# Changing a minibinder against an anti-sigma factor antagonist

The target was an anti-sigma factor antagonist from Dactylosporangium, possibly a single domain of it.

Target sequence: MQGRIGGGTVIVVRGDLDYGAAARFRACVERALQPPPGTLYLDLRLVTFVDSSGIGALVAAHGLSERAGSRLVLENPSGALVRTLRTAGLVTLFNLPPA

Starting binder sequence: SEEAEELLKIVNAASEGLIYAFVNFGIDEKVVKKLMDHMLKASKKYAEEKKLPEEVKKKVDNIFDKLEKRIEELKQ

The two are predicted to dock like this:
């Protein structure tokens, strides 16, 4: 699920990012930051649903990355996820492009 | 309205997510409070842009007030 592309580290997230997946996702993020890459990419192309726990997991991944000195980038989020993050005021946290 | 319900649903989900991150990921309180302020401002801006009733903005305020209180309680 994890790989390196262009000198960064990529985590490919599949399926629902919900309460059941959040702990596994956290563990993946923590492992990817040991040692921290320059940039940690989260590829969300295969993410089908994100609930409150999933939003929390993304926020926490940002916090963990920032503490470790890595930049966190979300790639290929669904339109629904982008809309949710924009409405919640979290777009700038993840360096997502405007509309 | 449907837009008011959507906003409140998203704000509640984000609030719960922030608590989850604080408790389970140990993110710094200052980061939490900075995000809370950012989320509150964005939510009110959305409500203004969609011309939602003032009571919707008050509900948003209540959600963030509860979030702040929960963070304070969890610090102890």

Every structure here is a computed model, and every binding outcome is a prediction drawn from such models, not a measurement.

## L18->R/A21->I/Y46->F

The starting binder, the first incumbent, had no reliable placement on the target, so its L18 and A21 (helix 1) and Y46 (helix 2) had no assignable contacts. With all three changed, predicted binding was weaker. The variant also lacked a dependable pose, leaving the cause open.

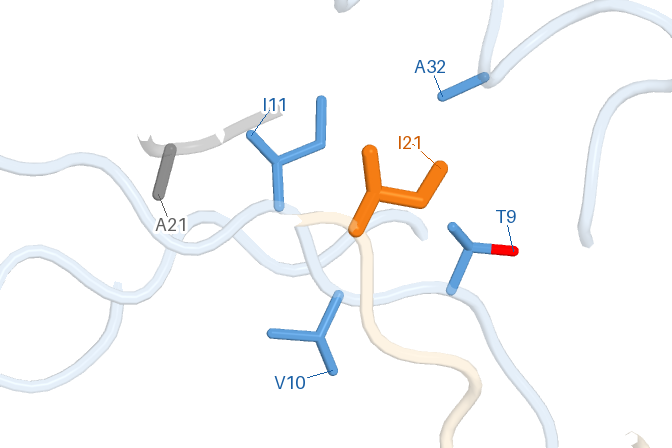
Binder A21->I near target T9, V10, I11 and A32, with the old binder laid onto the new pose (old side chain gray, new orange, target residues blue). These views use one predicted model apiece and draw its polar contacts as dashes; the text counts only contacts that most of the models share.

## Y20->A/I27->M

Binder Y20 in helix 1 lost its ring, and loop residue I27 became a more flexible methionine; neither had known partners. The variant scored level with the incumbent, and its placement remained uncertain.

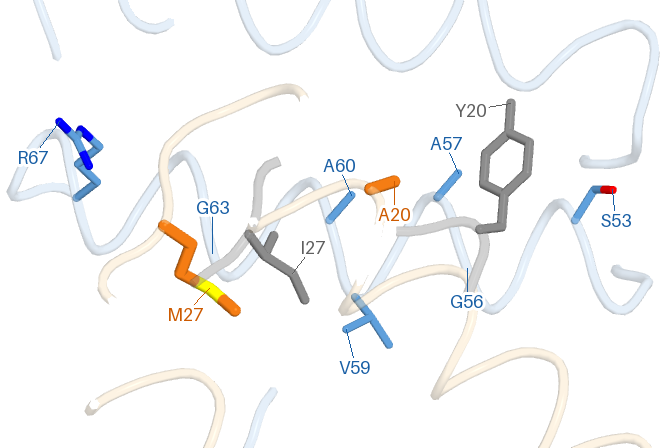
Binder I27->M and Y20->A with target S53, G56, A60 and R67.

## A14->P/F25->N

Both binder residues lay in helix 1, without established contacts. This variant was inferior by the score. It found no settled pose, though proline may have disturbed the helix, and asparagine gave up a large hydrophobic surface.

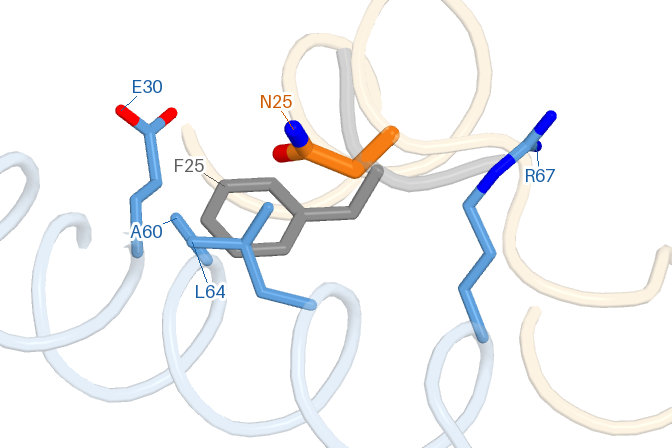
Binder F25->N with target E30, A60, L64 and R67, the old binder laid onto the new pose.

## E6->P/A13->V/S43->R

The binder's E6 and A13 in helix 1 and S43 in helix 2 had no defined partners. Predicted affinity was essentially unchanged. With the pose still unresolved, there was little to learn about any one position.

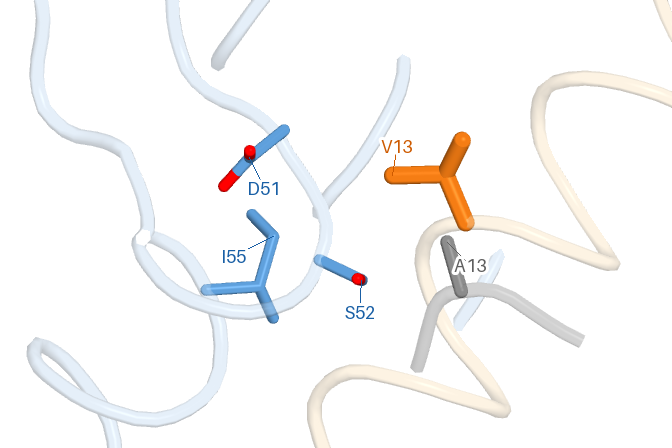
Binder A13->V beside target D51, S52 and I55.

## I10->F/F25->A/L35->V

These changes resized hydrophobic binder residues with unknown contacts, enlarging I10 and shrinking F25 in helix 1, and shortening L35 in helix 2. The variant scored below the incumbent. No trustworthy pose emerged, but removing F25 had now twice accompanied a decline, suggesting that its ring mattered.

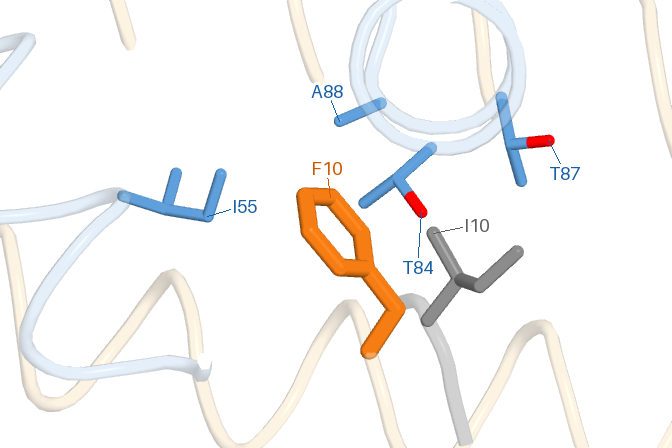
Binder I10->F with target I55, T84, T87 and A88.

## G17->F

An aromatic ring was added at binder G17, a helix 1 residue with no assigned contacts. Predicted affinity was lower. The binder remained unplaced, but this lone change suggested that position 17 had little room.

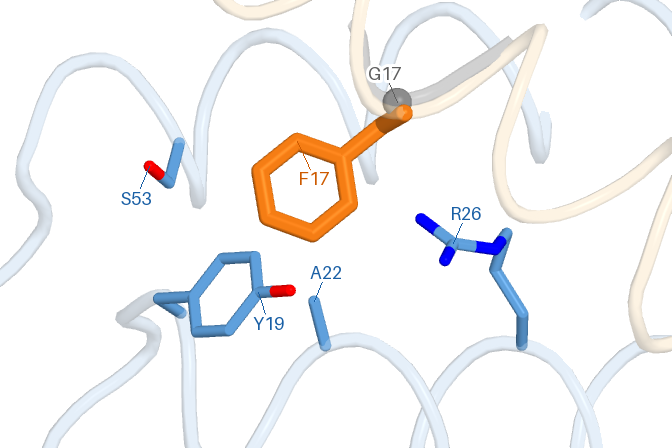
Binder G17->F with target Y19, A22, R26 and S53, the old binder laid onto the new pose.

## E6->M/G17->L

Hydrophobic side chains replaced binder E6 and G17 in helix 1, whose partners were still unknown. Predicted binding weakened, and no firm pose appeared. Bulk at 17 was a plausible cause again, although methionine could have contributed.

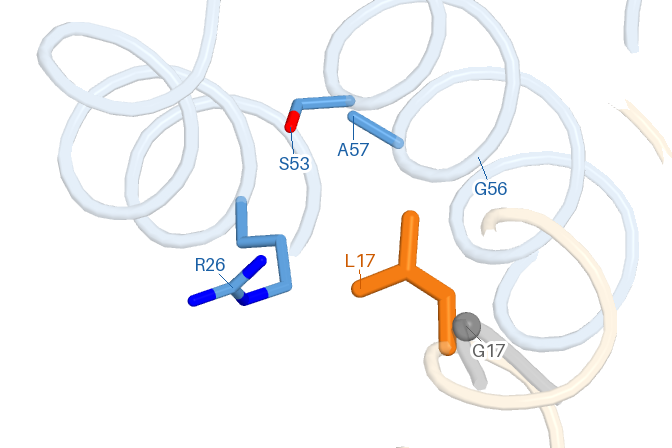
Binder G17->L with target R26, S53, G56 and A57, the old binder laid onto the new pose.

## E16->N/I27->Q

Neutral amides replaced binder E16 in helix 1 and I27 in the loop, neither with identifiable contacts. The score hardly moved, and the model offered no dependable interface to interpret.

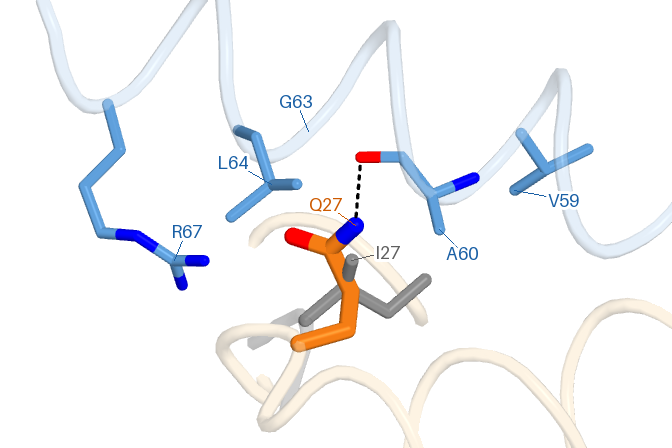
Binder I27->Q near target V59, A60, G63 and R67.

## L7->M/A42->L

Binder L7 in helix 1 became methionine and A42 in helix 2 grew to leucine, both without known partners. Predicted binding was comparable to the incumbent's. The pose stayed doubtful, so this did not show that leucine would fit an interface.

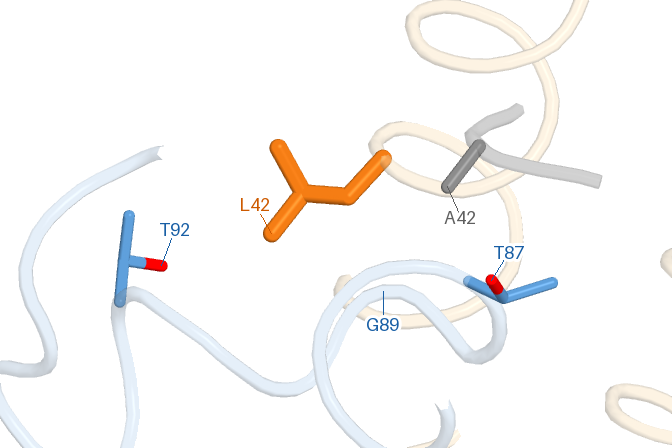
Binder A42->L near target T87, G89 and T92.

## H38->R

Binder H38, in helix 2, likewise had no assignable contacts. With arginine there, predicted binding was stronger, and the variant became the incumbent. The binder now had a credible pose, with R38 hydrogen-bonded to target T92. Arginine's longer reach and multiple donor groups probably helped anchor the helix.

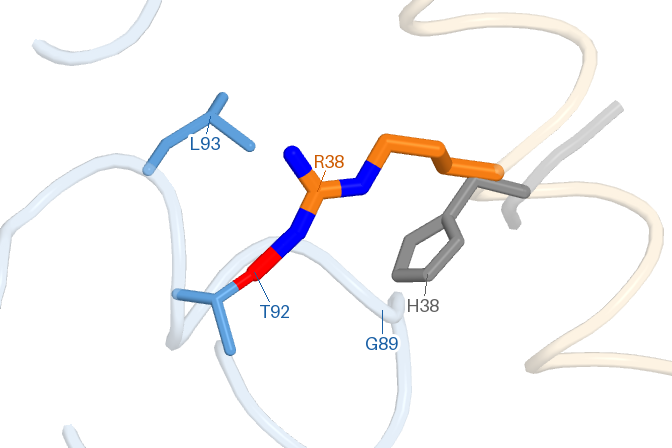
Binder H38->R with target G89, T92 and L93.

## A13->Y/G17->Y/L18->M

In the binder's helix 1, A13 had grazed target S52 and I55, G17 target S52 and G56, and L18 target V59. The variant scored far below the incumbent. Its pose was no longer reliable, perhaps because the tyrosines crowded a place where binder and target helices approached closely.

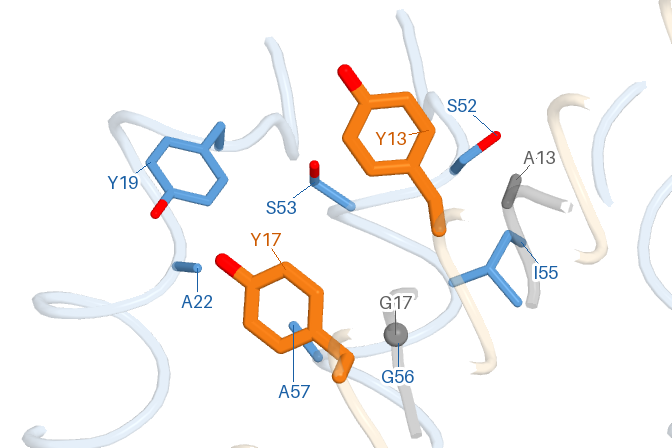
Binder G17->Y and A13->Y with target S52, S53, I55 and G56.

## G17->L/A42->D

Binder G17 had lain lightly against target S52 and G56, while A42 skimmed target R86, T87, A88 and G89. Predicted affinity was much lower, and the defined pose disappeared. Leucine may have crowded helix 1, and aspartate may have been repelled by the target's backbone carbonyls.

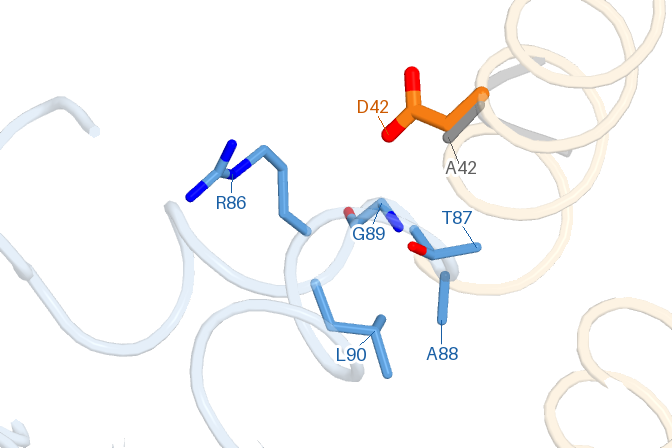
Binder A42->D with target R86 through L90, the variant laid onto the earlier design's pose.

## Y20->K/A42->S

Binder Y20 had rested against target Y19 and A22, and A42 had only brushed the target's R86 to G89 stretch. This pair was far superior by the score and was carried forward.

K20 packed against target S53 and hydrogen-bonded to S52 and S53. Binder S42 hydrogen-bonded to the backbone of target R86, T87 and G89, and binder F25 gained packing on target G56. Serine probably suited this helix end, where backbone groups lack their usual helical partners. Both changes added polar contacts, so the credit could not be divided.

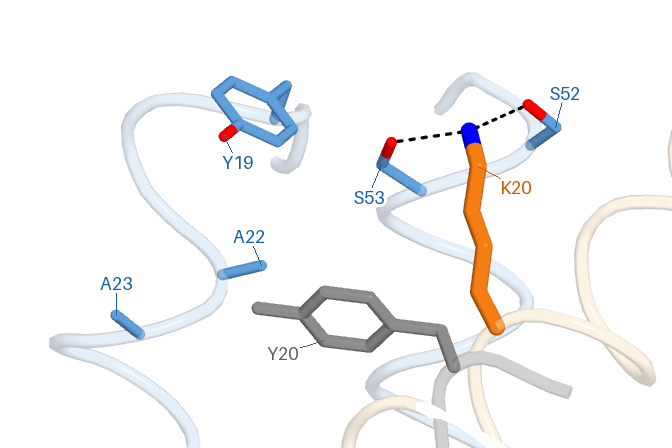
Binder Y20->K with target Y19, A22, S52 and S53.

## A13->Y/G17->H

Binder A13 and G17 had both made glancing contact with target S52 and I55, and G17 also with G56. Predicted binding was far weaker. The variant lost its clear placement, consistent with rings being too bulky here, though either change could have been responsible.

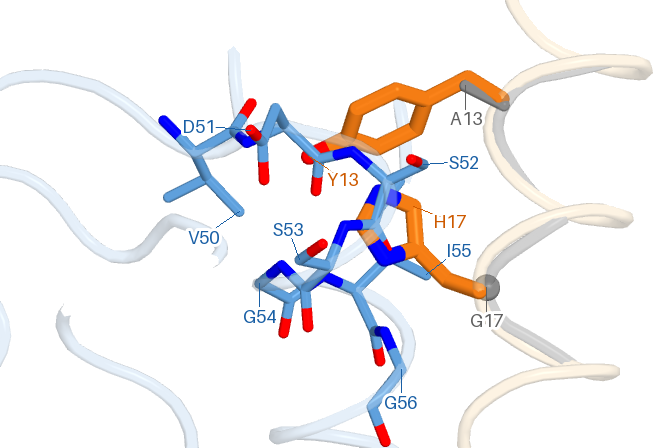
Binder G17->H and A13->Y along target V50 through G56, the variant laid onto the earlier design's pose.

## I27->E/S43->I/Y46->H

The binder's loop residue I27 had packed on target A60. In helix 2, S43 had grazed target T87 and Y46 had leaned on it. The variant scored above the incumbent and replaced it.

E27 formed a salt bridge with target R67, I43 lightly touched target T87 and A88, and H46 kept the T87 packing. Binder E16 and K20 gained packing on target S52, and L18 on V59, while binder I10 lost target A88 and F25 lost A60. Charge pairing was an attractive explanation, since methionine and glutamine at 27 had brought no evident gain, but it was not isolated.

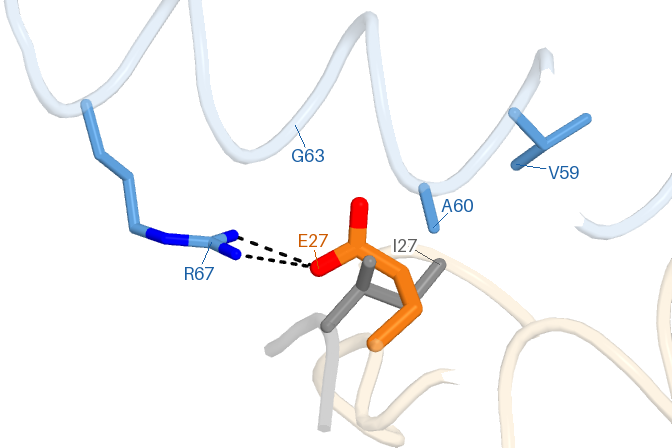
Binder I27->E with target V59, A60, G63 and R67.

## E16->K/E27->Q/S42->D

Binder E16 had packed on target S52, E27 had paired with target R67, and S42 had bonded to the target backbone at R86, T87 and G89. Predicted affinity fell steeply.

K16 only brushed S52, and Q27 held no steady contact. D42 shifted to packing on target G89 and T92, with hydrogen bonds to T92 and the backbone of V91 and T92. These new bonds apparently could not offset the lost salt bridge and serine contacts, and packing elsewhere was rearranged too.

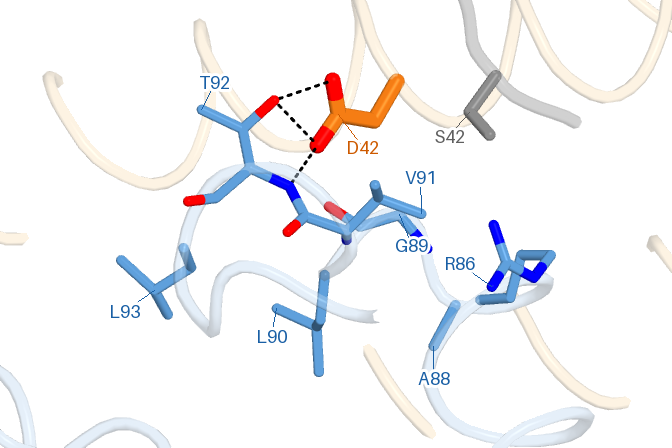
Binder S42->D with target R86, G89, V91 and T92.

## A13->L/M39->S

Binder A13 had made only slight contact with target S52 and I55, whereas M39 in helix 2 had packed on target A88 and L90. Predicted affinity was higher, making this the incumbent.

L13 packed against target D51, S52, I55 and T84, and S39 hydrogen-bonded to the backbone of target A88. Binder L18 gained packing on target L90, and I43 on T87 and A88, although E16 loosened from S52. Leucine probably filled spare space, while the small serine may have let its neighbors settle closer. The earlier tyrosines at 13 had always accompanied changes at 17, so the size limit stayed uncertain.

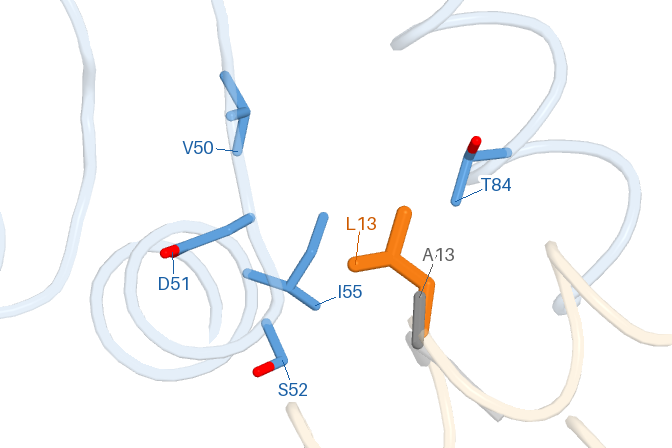
Binder A13->L with target D51, S52, I55 and T84.

## I10->F/E16->Q/K20->A

In the binder's helix 1, I10 had packed on target T84 and T87, E16 had skimmed target S52, and K20 had packed and hydrogen-bonded with target S52 and S53. The variant was markedly inferior by the score.

F10 extended its packing to target R83, and Q16 remained marginal. A20 only grazed target S52, S53 and G56, and binder F25 lost packing on target A23. The missing lysine bonds were a likely cause, though phenylalanine at 10 had also appeared in an earlier decline.

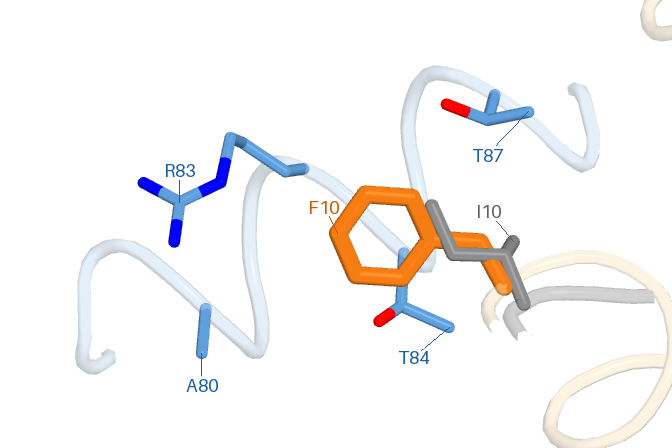
Binder I10->F with target A80, R83, T84 and T87.

## The resulting design

The best design overall carried A13->L/Y20->K/I27->E/H38->R/M39->S/A42->S/S43->I/Y46->H. Its predicted binding was far stronger than the starting binder's, and its interface was modeled with confidence.

Final binder sequence: SEEAEELLKIVNLASEGLIKAFVNFGEDEKVVKKLMDRSLKSIKKHAEEKKLPEEVKKKVDNIFDKLEKRIEELKQ

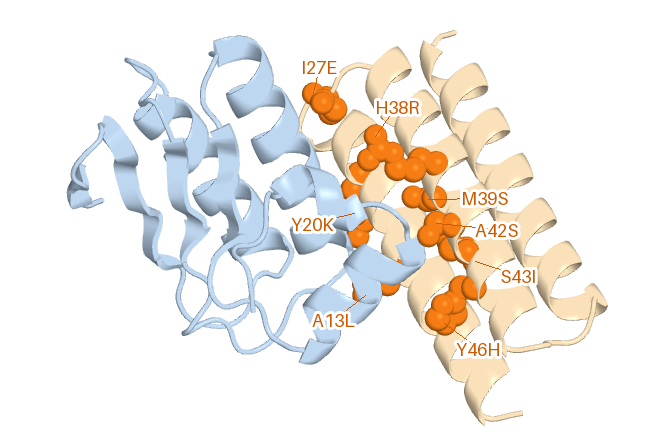
The whole final complex, target pale blue and binder pale orange, with side chains that differ from the start as orange spheres.

## What this target wants from a binder

Along helix 1, the predictions favored aliphatic packing: binder I10 on target T84 and T87, L13 around target I55, L18 on target V59 and L90, and a small A21 against target G56 and V59. Binder F25 supplied a broad aromatic surface across target A22, A23, R26, S53, G56 and A57, plus a backbone hydrogen bond to R26. Polar contacts called for a long donor at binder 20, for target S52 and S53, and an acid at 27, for target R67.

On helix 2, they favored arginine at 38, reaching target T92, and small hydroxyl side chains at 39 and 42, bonding to the target backbone between R86 and G89. Binder L35 packed on target L90 and L93, while I43 and H46 covered target T87.

The predictions most consistently disfavored replacing binder G17 with anything bulky. Aspartate at 42, phenylalanine at 10, tyrosine at 13 and removal of F25, K20 or E27 also accompanied weaker predicted binding. These were only tested in combination, so they were less certain than the preferences for G17 and R38.